The target is the DUF3806 domain-containing protein from Serinibacter arcticus.

Target sequence: MPHISPLTDDVVGEILSVAPDGYARLGLIPEADPEEVLRAVEDVLHLHRRGGDELDRQDLITLGVVVGDVFVRNLGWEWANLTYPDGATAFAVLDETHAVGNQPMNWVYDIAGNANREIALVLGYNLVARGEWPPAQPGDALMLH

Starting antibody Fv, with heavy (HC) and light (LC) chains each numbered sequentially: VH: QVQLVQSGGGLVKPGGSLRLSCAASGFHMELNDMSWIRQAPGKGLEWVSDILGFPDDLEYADFVKGRLTISRDNVKNSMYLHMNSLRVEDTAVYYCARNRLGKDVWGQGTLVTVSA VL: EIVMTQSPGTLSLSPGETATLSCRASQMLYNRFLAWYQQRRGQAPRLLIYGASNRATDTPDRFRGSGSGTDFILTISRLEPEDFAVYYCQYSLNSPWTFGQGTKLEIK

Structure prediction before any mutation:
């Protein structure tokens, strides 16, 4: 079970500065329908897999920030820092109780680097929007993807 | 204002060690692709190492051979190049840089001189 | 492994003239990740052109990038004294940054 800590103001500021670049790349605004935003990210990742467009590492971070922002804006989830017993850290978006979440930058990065990883951002969002996830207690920070 | 400020260079004998520092302001390193690049006197630019926002995603040039290591301190918003077993061939100006398409930023450079 | 070869190695011109600098890649590049840098004596490199043809912030309009695929050109019109410097092409996709060896633009 990871230790959950808040993001520093500086990290929050950086996320807020990166997100507009991501929405602009997608031709969308943050107020767009969450499924439309996530579908647009999926389309970019599908095109990348077909060799039609290349993404550098900063592109992947930026798209991951957009994915996380969709959960924050539309489900009331929050950004957090997770620290695991082995010392590994990750940025996550967590539900209000910190029972479940995802690591959106890692999620996008894994999709881009692994042809076998399903591109299922819209599906993952829709499940949690309906309250469908495995059993978890408040504070578990169970990573769903 | 986006800026990278470097420190930590100097003169060291072969086999010695040095730590170079690179502090960021106006942005956070953790969400950016960061690199070290060096330039020997009178020579071109040579990539040394980079660190992507995830510490376990580190890459090094072949000539490094485990002698140079990159690290990042997210609290201080700084990254470091740890240099060990230094050779005369490592004499160069070392730059840190942020790779962000159209918004690349470079530090001012730090001279490392390795001389007997 | 991508190799980028710049030509000429040295270009000697006078202020007011036009410089043409070439960068050839060993394989097809995605233009989006091709950049040009200027380095004046004693200074850090400065981004001039990104995406092969887009001027970075504060790059004068006399600097123009062109080309695609394996062949890229930096053209500097109406050379000013501060333009006499070393120029590098650079490629940044999915790998450590790859630099050309540089073209020195020197005053005749």
């Amino acid at each position: 079970m990871p230790h959950i800590s808040p993001l520093t103001d500086d990290v929050v500021g950086e996320i807020l500065s990166v997100a507009p670049d991501g929405y602009a790349r997608l031709g969308l605004i943050p107020e767009a329908d969450p499924e439309e935003v996530l579908r647009a990210v999926e389309d970019v990742l599908h095109l990348h897999r077909r060799g039609g467009d290349e993404l550098d590492r900063q592109d992947l971070i930026t798209l991951g920030v957009v994915v996380g922002d969709v959960f924050v804006r539309n489900l009331g989830w929050e950004w957090a820092n997770l620290t695991y017993p082995d010392g590994a850290t990750a940025f996550a978006v967590l539900d209000e109780t910190h029972a479940v979440g995802n690591q959106p930058m890692n999620w996008v990065y894994d999709i881009a680097g692994n042809a076998n990883r399903e591109i299922a951002l819209v599906l993952g969002y829709n499940l949690v929007a309906r309250g469908e996830w495995p059993p978890a207690q408040p504070g578990d920070a169970l990573m769903l993807h | 204002q986006v800026q990278l400020v470097q420190s930590g260079g100097g003169l060291v004998k072969p086999g010695g060690s040095l730590r170079l520092s690179c502090a960021a302001s106006g942005f956070h390193m953790e969400l950016n692709d960061m690199s070290w690049i060096r330039q020997a006197p009178g020579k071109g630019l040579e990539w040394v190492s980079d660190i992507l926002g995830f510490p376990d995603d580190l890459e090094y040039a072949d000539f490094v051979k485990g002698r140079l290591t990159i690290s990042r301190d997210n609290v201080k918003n700084s990254m470091y190049l740890h240099m060990n077993s230094l050779r005369v061939e490592d004499t160069a100006v070392y730059y840190c840089a942020r790779n962000r398409l159209g918004k690349d930023v470079w530090g001012q450079g730090t001279l490392v001189t390795v001389s007997a | 492994e991508i190799v980028m070869t710049q030509s000429p190695g040295t270009l000697s011109l006078s202020p007011g003239e036009t410089a043409t600098l070439s960068c050839r890649a060993s394989q097809m590049l995605y233009n989006r990740f091709l950049a040009w840098y200027q380095q004046r004596r004693g200074q850090a490199p400065r981004l001039l052109i990104y995406g092969a043809s887009n001027r970075a912030t504060d790059t004068p309009d006399r600097f123009r990038g062109s080309g695609s695929g394996t062949d890229f050109i930096l053209t500097i019109s109406r050379l000013e004294p501060e333009d006499f410097a070393v120029y590098y092409c650079q490629y940044s996709l999915n790998s450590p940054w790859t630099f050309g060896q540089g073209t020195k633009l020197e005053i005749k």

All structures and binding effects here are computed and would need confirming by experiment.

## Design 1: HC D57T and LC L93K

HC D57, in CDR-H2, hydrogen-bonds to the target's Y109, while LC L93, in CDR-L3, rests against target loop residues E54 and D56. Substituting threonine and lysine leaves predicted binding about where it was, so the starting design remains the incumbent. Neither new side chain holds a contact, and the pose shifts. New interactions, including a hydrogen bond from HC H28 to target D10, may offset the losses.

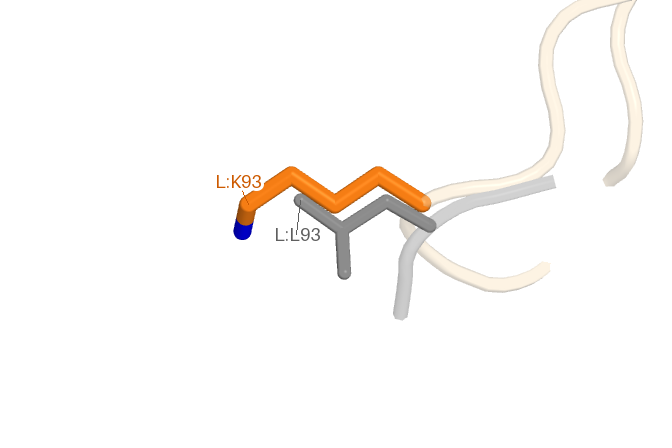
LC L93K, with the old binder laid onto the new pose, the old side chain gray and the new orange; target residues, blue elsewhere, are too distant to appear. Only one of the repeated predictions is pictured each time, with dashes for its possible hydrogen bonds; the discussion ignores those that don't recur across predictions.

## Design 2: HC E59L

HC E59, in CDR-H2, only grazes target R57. The leucine variant looks neither better nor worse than the incumbent in predicted binding and is dropped. Leucine is just as peripheral, suggesting that the charge here contributes little.

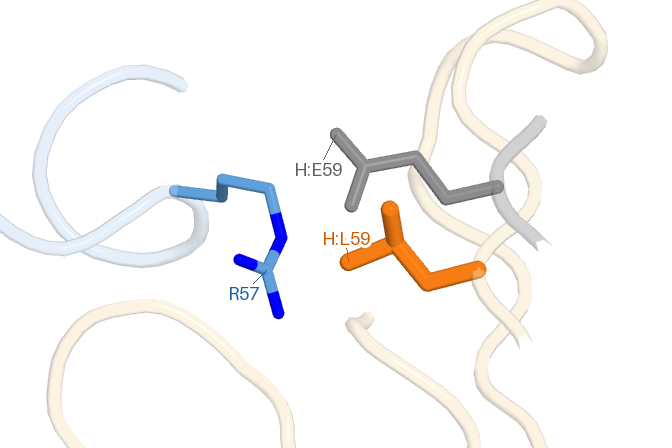
HC E59L beside target R57.

## Design 3: HC K103H

HC K103, in CDR-H3, forms a salt bridge with target D21. With histidine, binding is expected to stay much the same, and lysine is retained. The shorter, mostly neutral side chain finds no lasting partner, so this bridge appears dispensable.

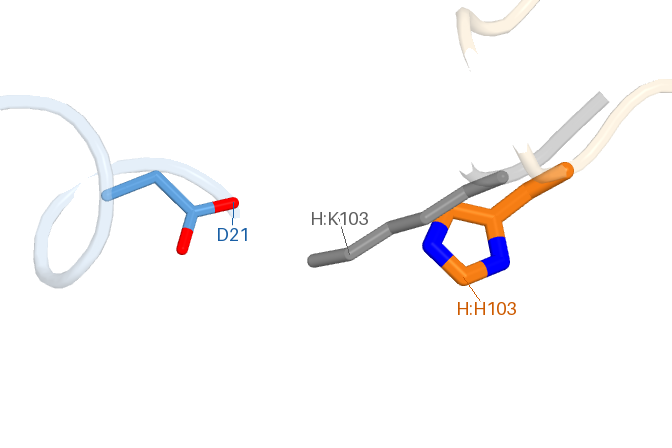
HC K103H with target D21.

## Design 4: LC Y30L

LC Y30, in CDR-L1, lies against target E54. After substitution with leucine, predicted affinity is on a par with the incumbent, which stays. Leucine covers the same glutamate, so the aromatic ring seems to offer nothing special.

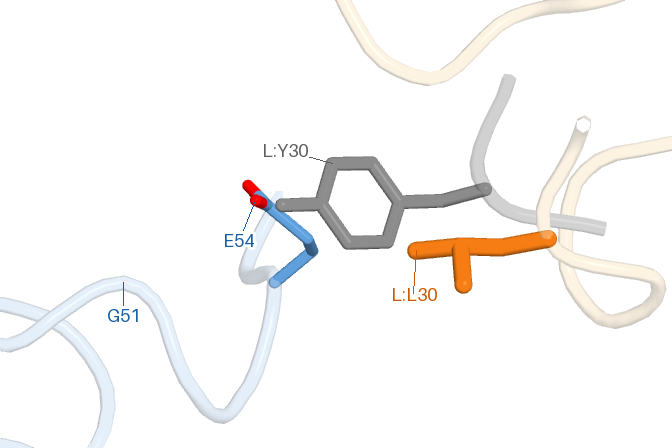
LC Y30L near target G51 and E54.

## Design 5: HC D50S

HC D50, in CDR-H2, pairs with target R57 in a salt bridge. Serine here is predicted to impair binding and is discarded. It makes no stable contact, and the backbone hydrogen bonds from HC L31 and HC D33 to target Q58 disappear. Removing an acid beside the arginine is the likely cost, although design 1 lost these same interactions without penalty while keeping the aspartate.

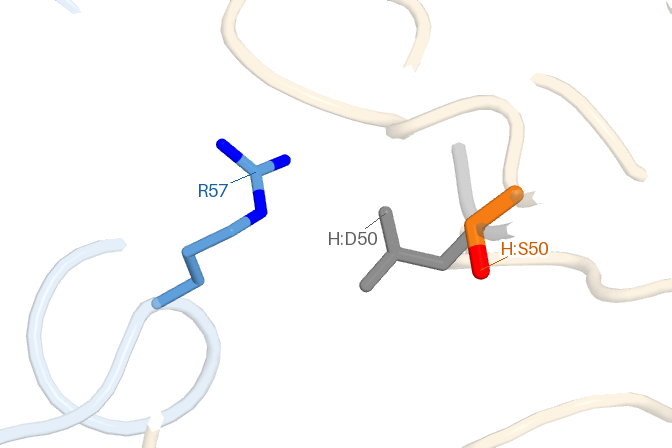
HC D50S with target R57.

## Design 6: HC F27R

HC F27, in CDR-H1, makes only glancing contact with target E14. The arginine variant is modelled as a far worse binder than the incumbent and is set aside. No reliable pose emerges, so contacts cannot explain the result. Phenylalanine here commonly packs into the antibody itself, and it may be supporting the loop.

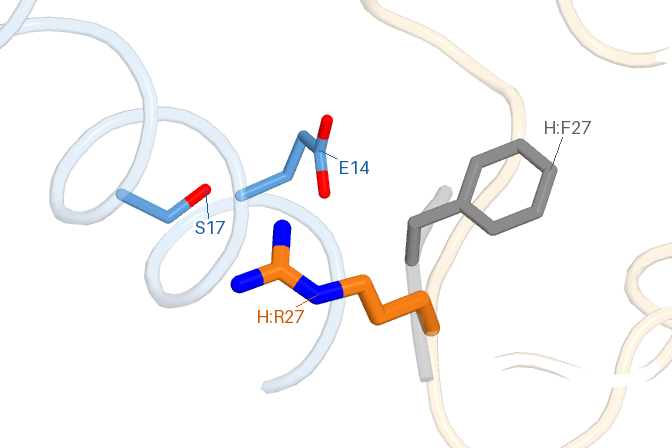
HC F27R, laid onto the incumbent's pose, near target E14 and S17.

## Design 7: HC L31W and HC R100K

HC L31, in CDR-H1, nestles against target E14, I15 and F91, with its backbone hydrogen-bonded to Q58. HC R100, in CDR-H3, bridges to target E14 and D21. With tryptophan and lysine in their places, binding should weaken sharply, and neither is kept. The complex cannot be modelled with confidence. Tryptophan may crowd the leucine's site, or lysine may fail to span both acids; this pair cannot distinguish the two.

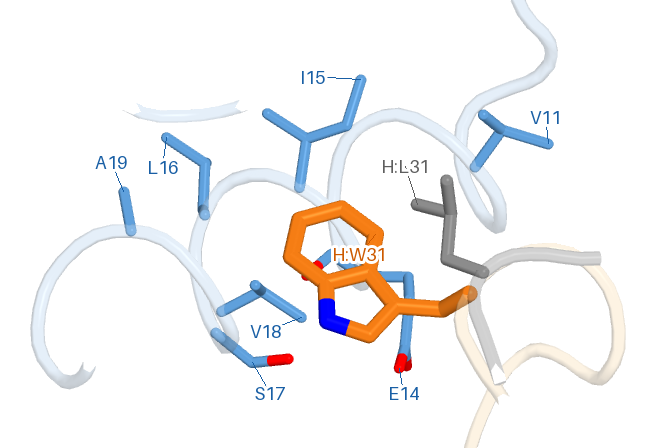
HC L31W, laid onto the incumbent's pose, among target residues including V11, E14, I15 and V18.

## Design 8: LC N94R

LC N94, in CDR-L3, just brushes target E54. After substitution with arginine, computed affinity roughly matches the incumbent's, so asparagine stays. The arginine settles on no partner despite the acidic loop nearby, suggesting that general charge complementarity is not enough.

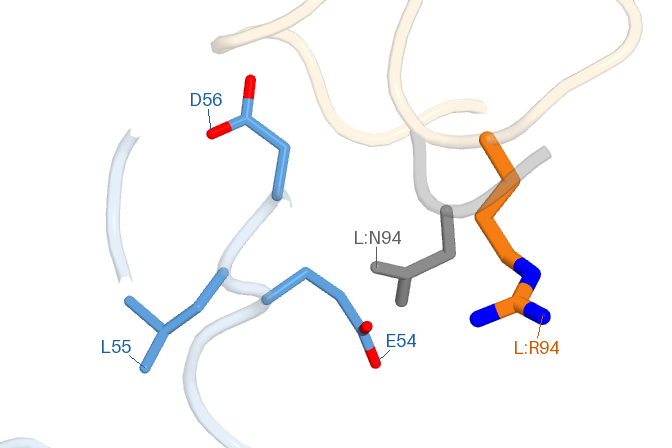
LC N94R near target E54, L55 and D56.

## Design 9: HC L31Y and LC S95I

Tyrosine replaces HC L31 against target E14, I15 and F91, and isoleucine replaces LC S95, a CDR-L3 residue at the fringe of target R57. The pair is predicted to impair binding severely and is dropped. There is no trustworthy pose to inspect. A second large aromatic at HC 31 makes crowding plausible, but the isoleucine could also be responsible.

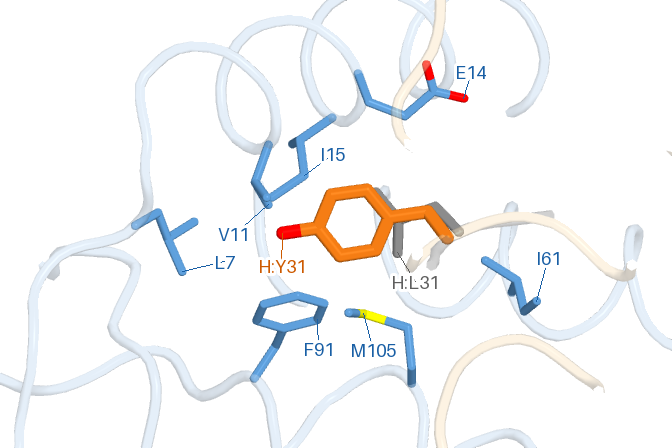
HC L31Y, laid onto the incumbent's pose, among target residues including I15, I61, F91 and M105.

## Design 10: HC E30V

HC E30, in CDR-H1, leans on F91 in a target strand. The valine variant looks like a better binder in the prediction and becomes the incumbent. Valine keeps the F91 contact and adds V11 on a target helix. A compact hydrocarbon probably suits these two nonpolar neighbours better than a carboxylate, which is costly to strip of water.

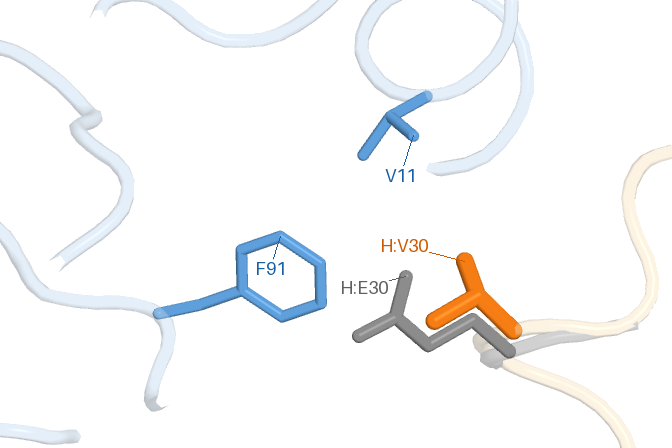
HC E30V with target V11 and F91.

## Design 11: LC Y30N

LC Y30 still rests on target E54. With asparagine there, binding should strengthen, and this design takes over as incumbent. The amide hydrogen-bonds to E54, which leucine in design 4 could not do. A small hydrogen-bond donor seems to suit this acidic loop better than packing alone.

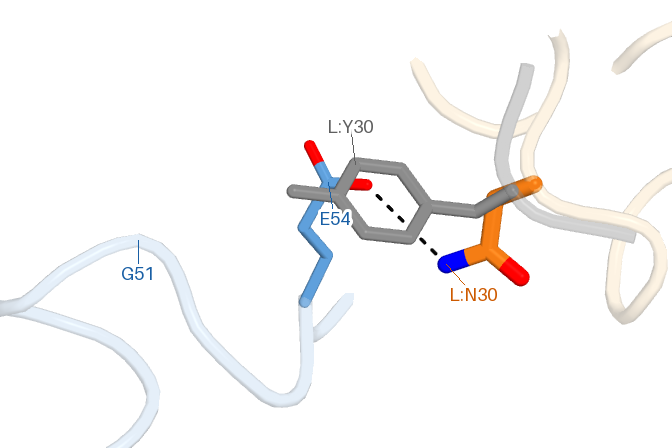
LC Y30N near target G51 and E54.

## Design 12: HC L31S

In the incumbent, HC L31 contacts target E14, I15, I61 and F91. After substitution with serine, the model shows a large loss of affinity, so leucine stays. Serine hydrogen-bonds to the target's I15 backbone and touches I15 and V18, but no longer reaches I61 or F91. Neighbouring HC V30 loses target V11, and HC N32 loses its bond to E14. This single substitution suggests that leucine fills a hydrophobic site and steadies the surrounding loop.

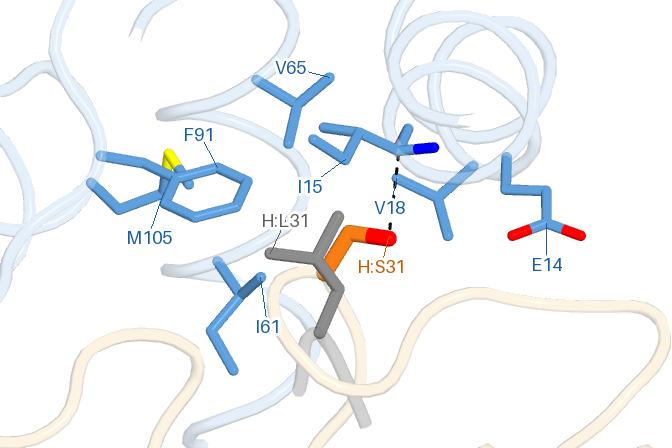
HC L31S among target residues including I15, V18, I61 and F91.

## Design 13: HC V30Q

HC V30 spans target V11 and F91. Glutamine here is predicted to impair binding and is not carried forward. It keeps F91 and hydrogen-bonds to target N81 and T89, but gives up V11, while HC R100 loses its bridge to target E14. The new polar bonds apparently do not repay those losses.

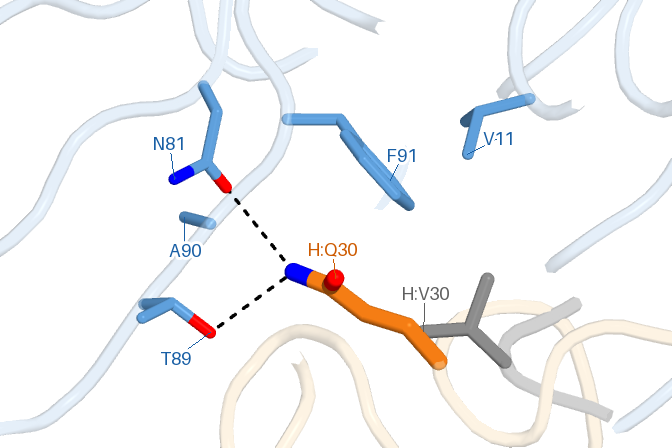
HC V30Q with target V11, N81, T89 and F91.

## Design 14: HC D33L and LC L93F

HC D33, in CDR-H1, forms a salt bridge with target R57 and a backbone hydrogen bond to Q58. LC L93 lies on target E54 and D56. The variant with leucine and phenylalanine, respectively, is modelled as a better binder and becomes the incumbent. HC L33 packs along R57 and preserves the Q58 bond, while LC F93 covers target D53, L55 and D56. LC N30 trades its bond to target E54 for one to the D53 backbone. Extra packing may explain the gain, but this design alone cannot assign it to either substitution.

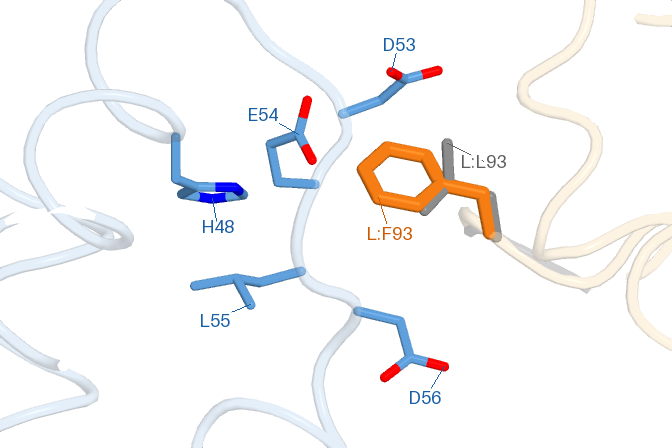
LC L93F with target H48 and loop residues D53 to D56.

## Design 15: HC V30H

HC V30 again starts in contact with target V11 and F91. With histidine, binding is expected to weaken, so valine is retained. The ring touches F91 but misses V11, as glutamate and glutamine did. Reaching both hydrophobic residues seems to be what sets valine apart.

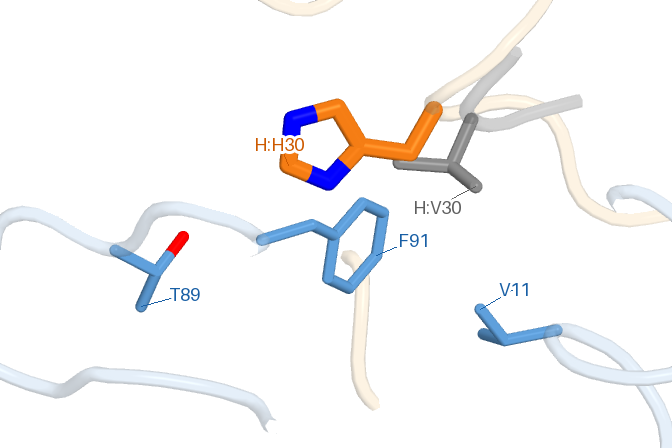
HC V30H with target V11, T89 and F91.

## Design 16: LC F93L

LC F93 sits across target D53, L55 and D56. After the return to leucine, predicted affinity is about level with the incumbent, which keeps phenylalanine. Leucine holds D53 and D56, and LC F33 picks up target E54 and L55. This points to HC D33L as the main source of the gain in design 14. Its packing against target R57 lapses here, however, so that contact is not the whole explanation.

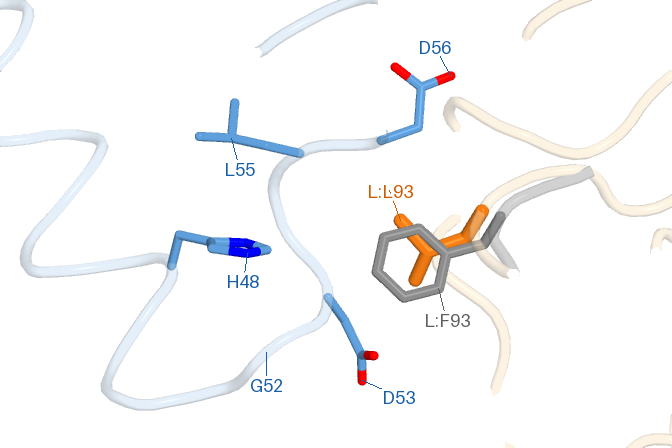
LC F93L with target residues including D53, L55 and D56.

## Design 17: HC L31H and HC P55E

HC L31 occupies its site among target E14, I15, I61 and F91, and HC P55, in CDR-H2, rests on target Y109. Substituting histidine and glutamate is predicted to impair binding badly, and both are discarded. Histidine keeps E14 and I15 but loses I61 and F91, echoing serine. Glutamate finds no partner, and HC F54 moves from target A90 and F91 toward I61 and Y109. Both lost hydrophobic packing and a loosened CDR-H2 could contribute.

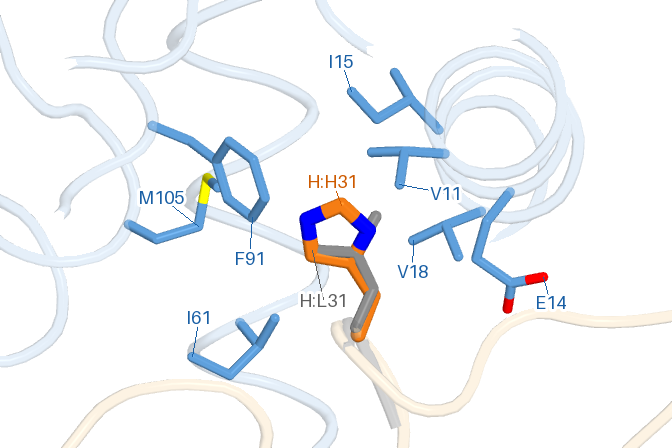
HC L31H among target residues including E14, I15, I61 and F91.

## What the target wants

The best design is design 14, which carries HC E30V, HC D33L, LC Y30N and LC L93F. It has a confidently modelled interface and is predicted to bind far better than the starting antibody.

Final sequence: VH: QVQLVQSGGGLVKPGGSLRLSCAASGFHMVLNLMSWIRQAPGKGLEWVSDILGFPDDLEYADFVKGRLTISRDNVKNSMYLHMNSLRVEDTAVYYCARNRLGKDVWGQGTLVTVSA VL: EIVMTQSPGTLSLSPGETATLSCRASQMLNNRFLAWYQQRRGQAPRLLIYGASNRATDTPDRFRGSGSGTDFILTISRLEPEDFAVYYCQYSFNSPWTFGQGTKLEIK

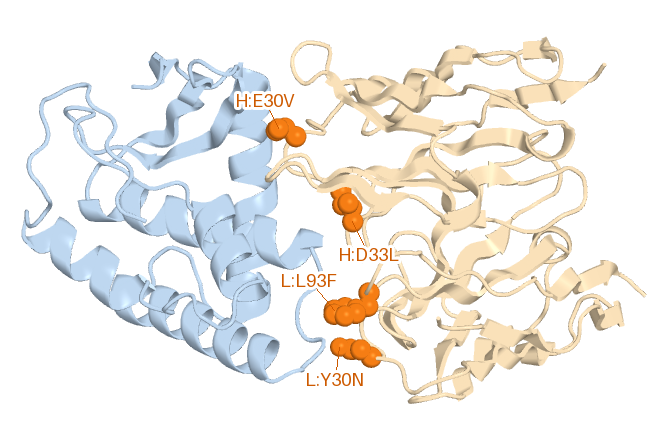
The final complex, with the target pale blue, the binder pale orange and the substituted side chains as orange spheres.

Above all, the predictions favor aliphatic side chains in CDR-H1. Valine at HC 30 joins target V11 and F91, and leucine at HC 31 reaches I15, I61 and F91. Longer polar residues do worse at HC 30. Every design replacing HC L31 does far worse, though only serine was tested alone.

Around target R57, the models favor keeping the acid at HC 50 and placing leucine at HC 33. At the target's acidic D53 to D56 loop, they favor a small hydrogen-bond donor at LC 30 and accept either leucine or phenylalanine at LC 93. HC F54 against target F91 and M105, and HC R100 against E14 and D21, also carry the modelled interface, but neither was varied alone.

The predictions argue against replacing HC F27 with arginine, despite its slight target contact. They show no benefit from adding positive charge to CDR-L3, or from gaining hydrogen bonds at the expense of the hydrophobic packing in CDR-H1.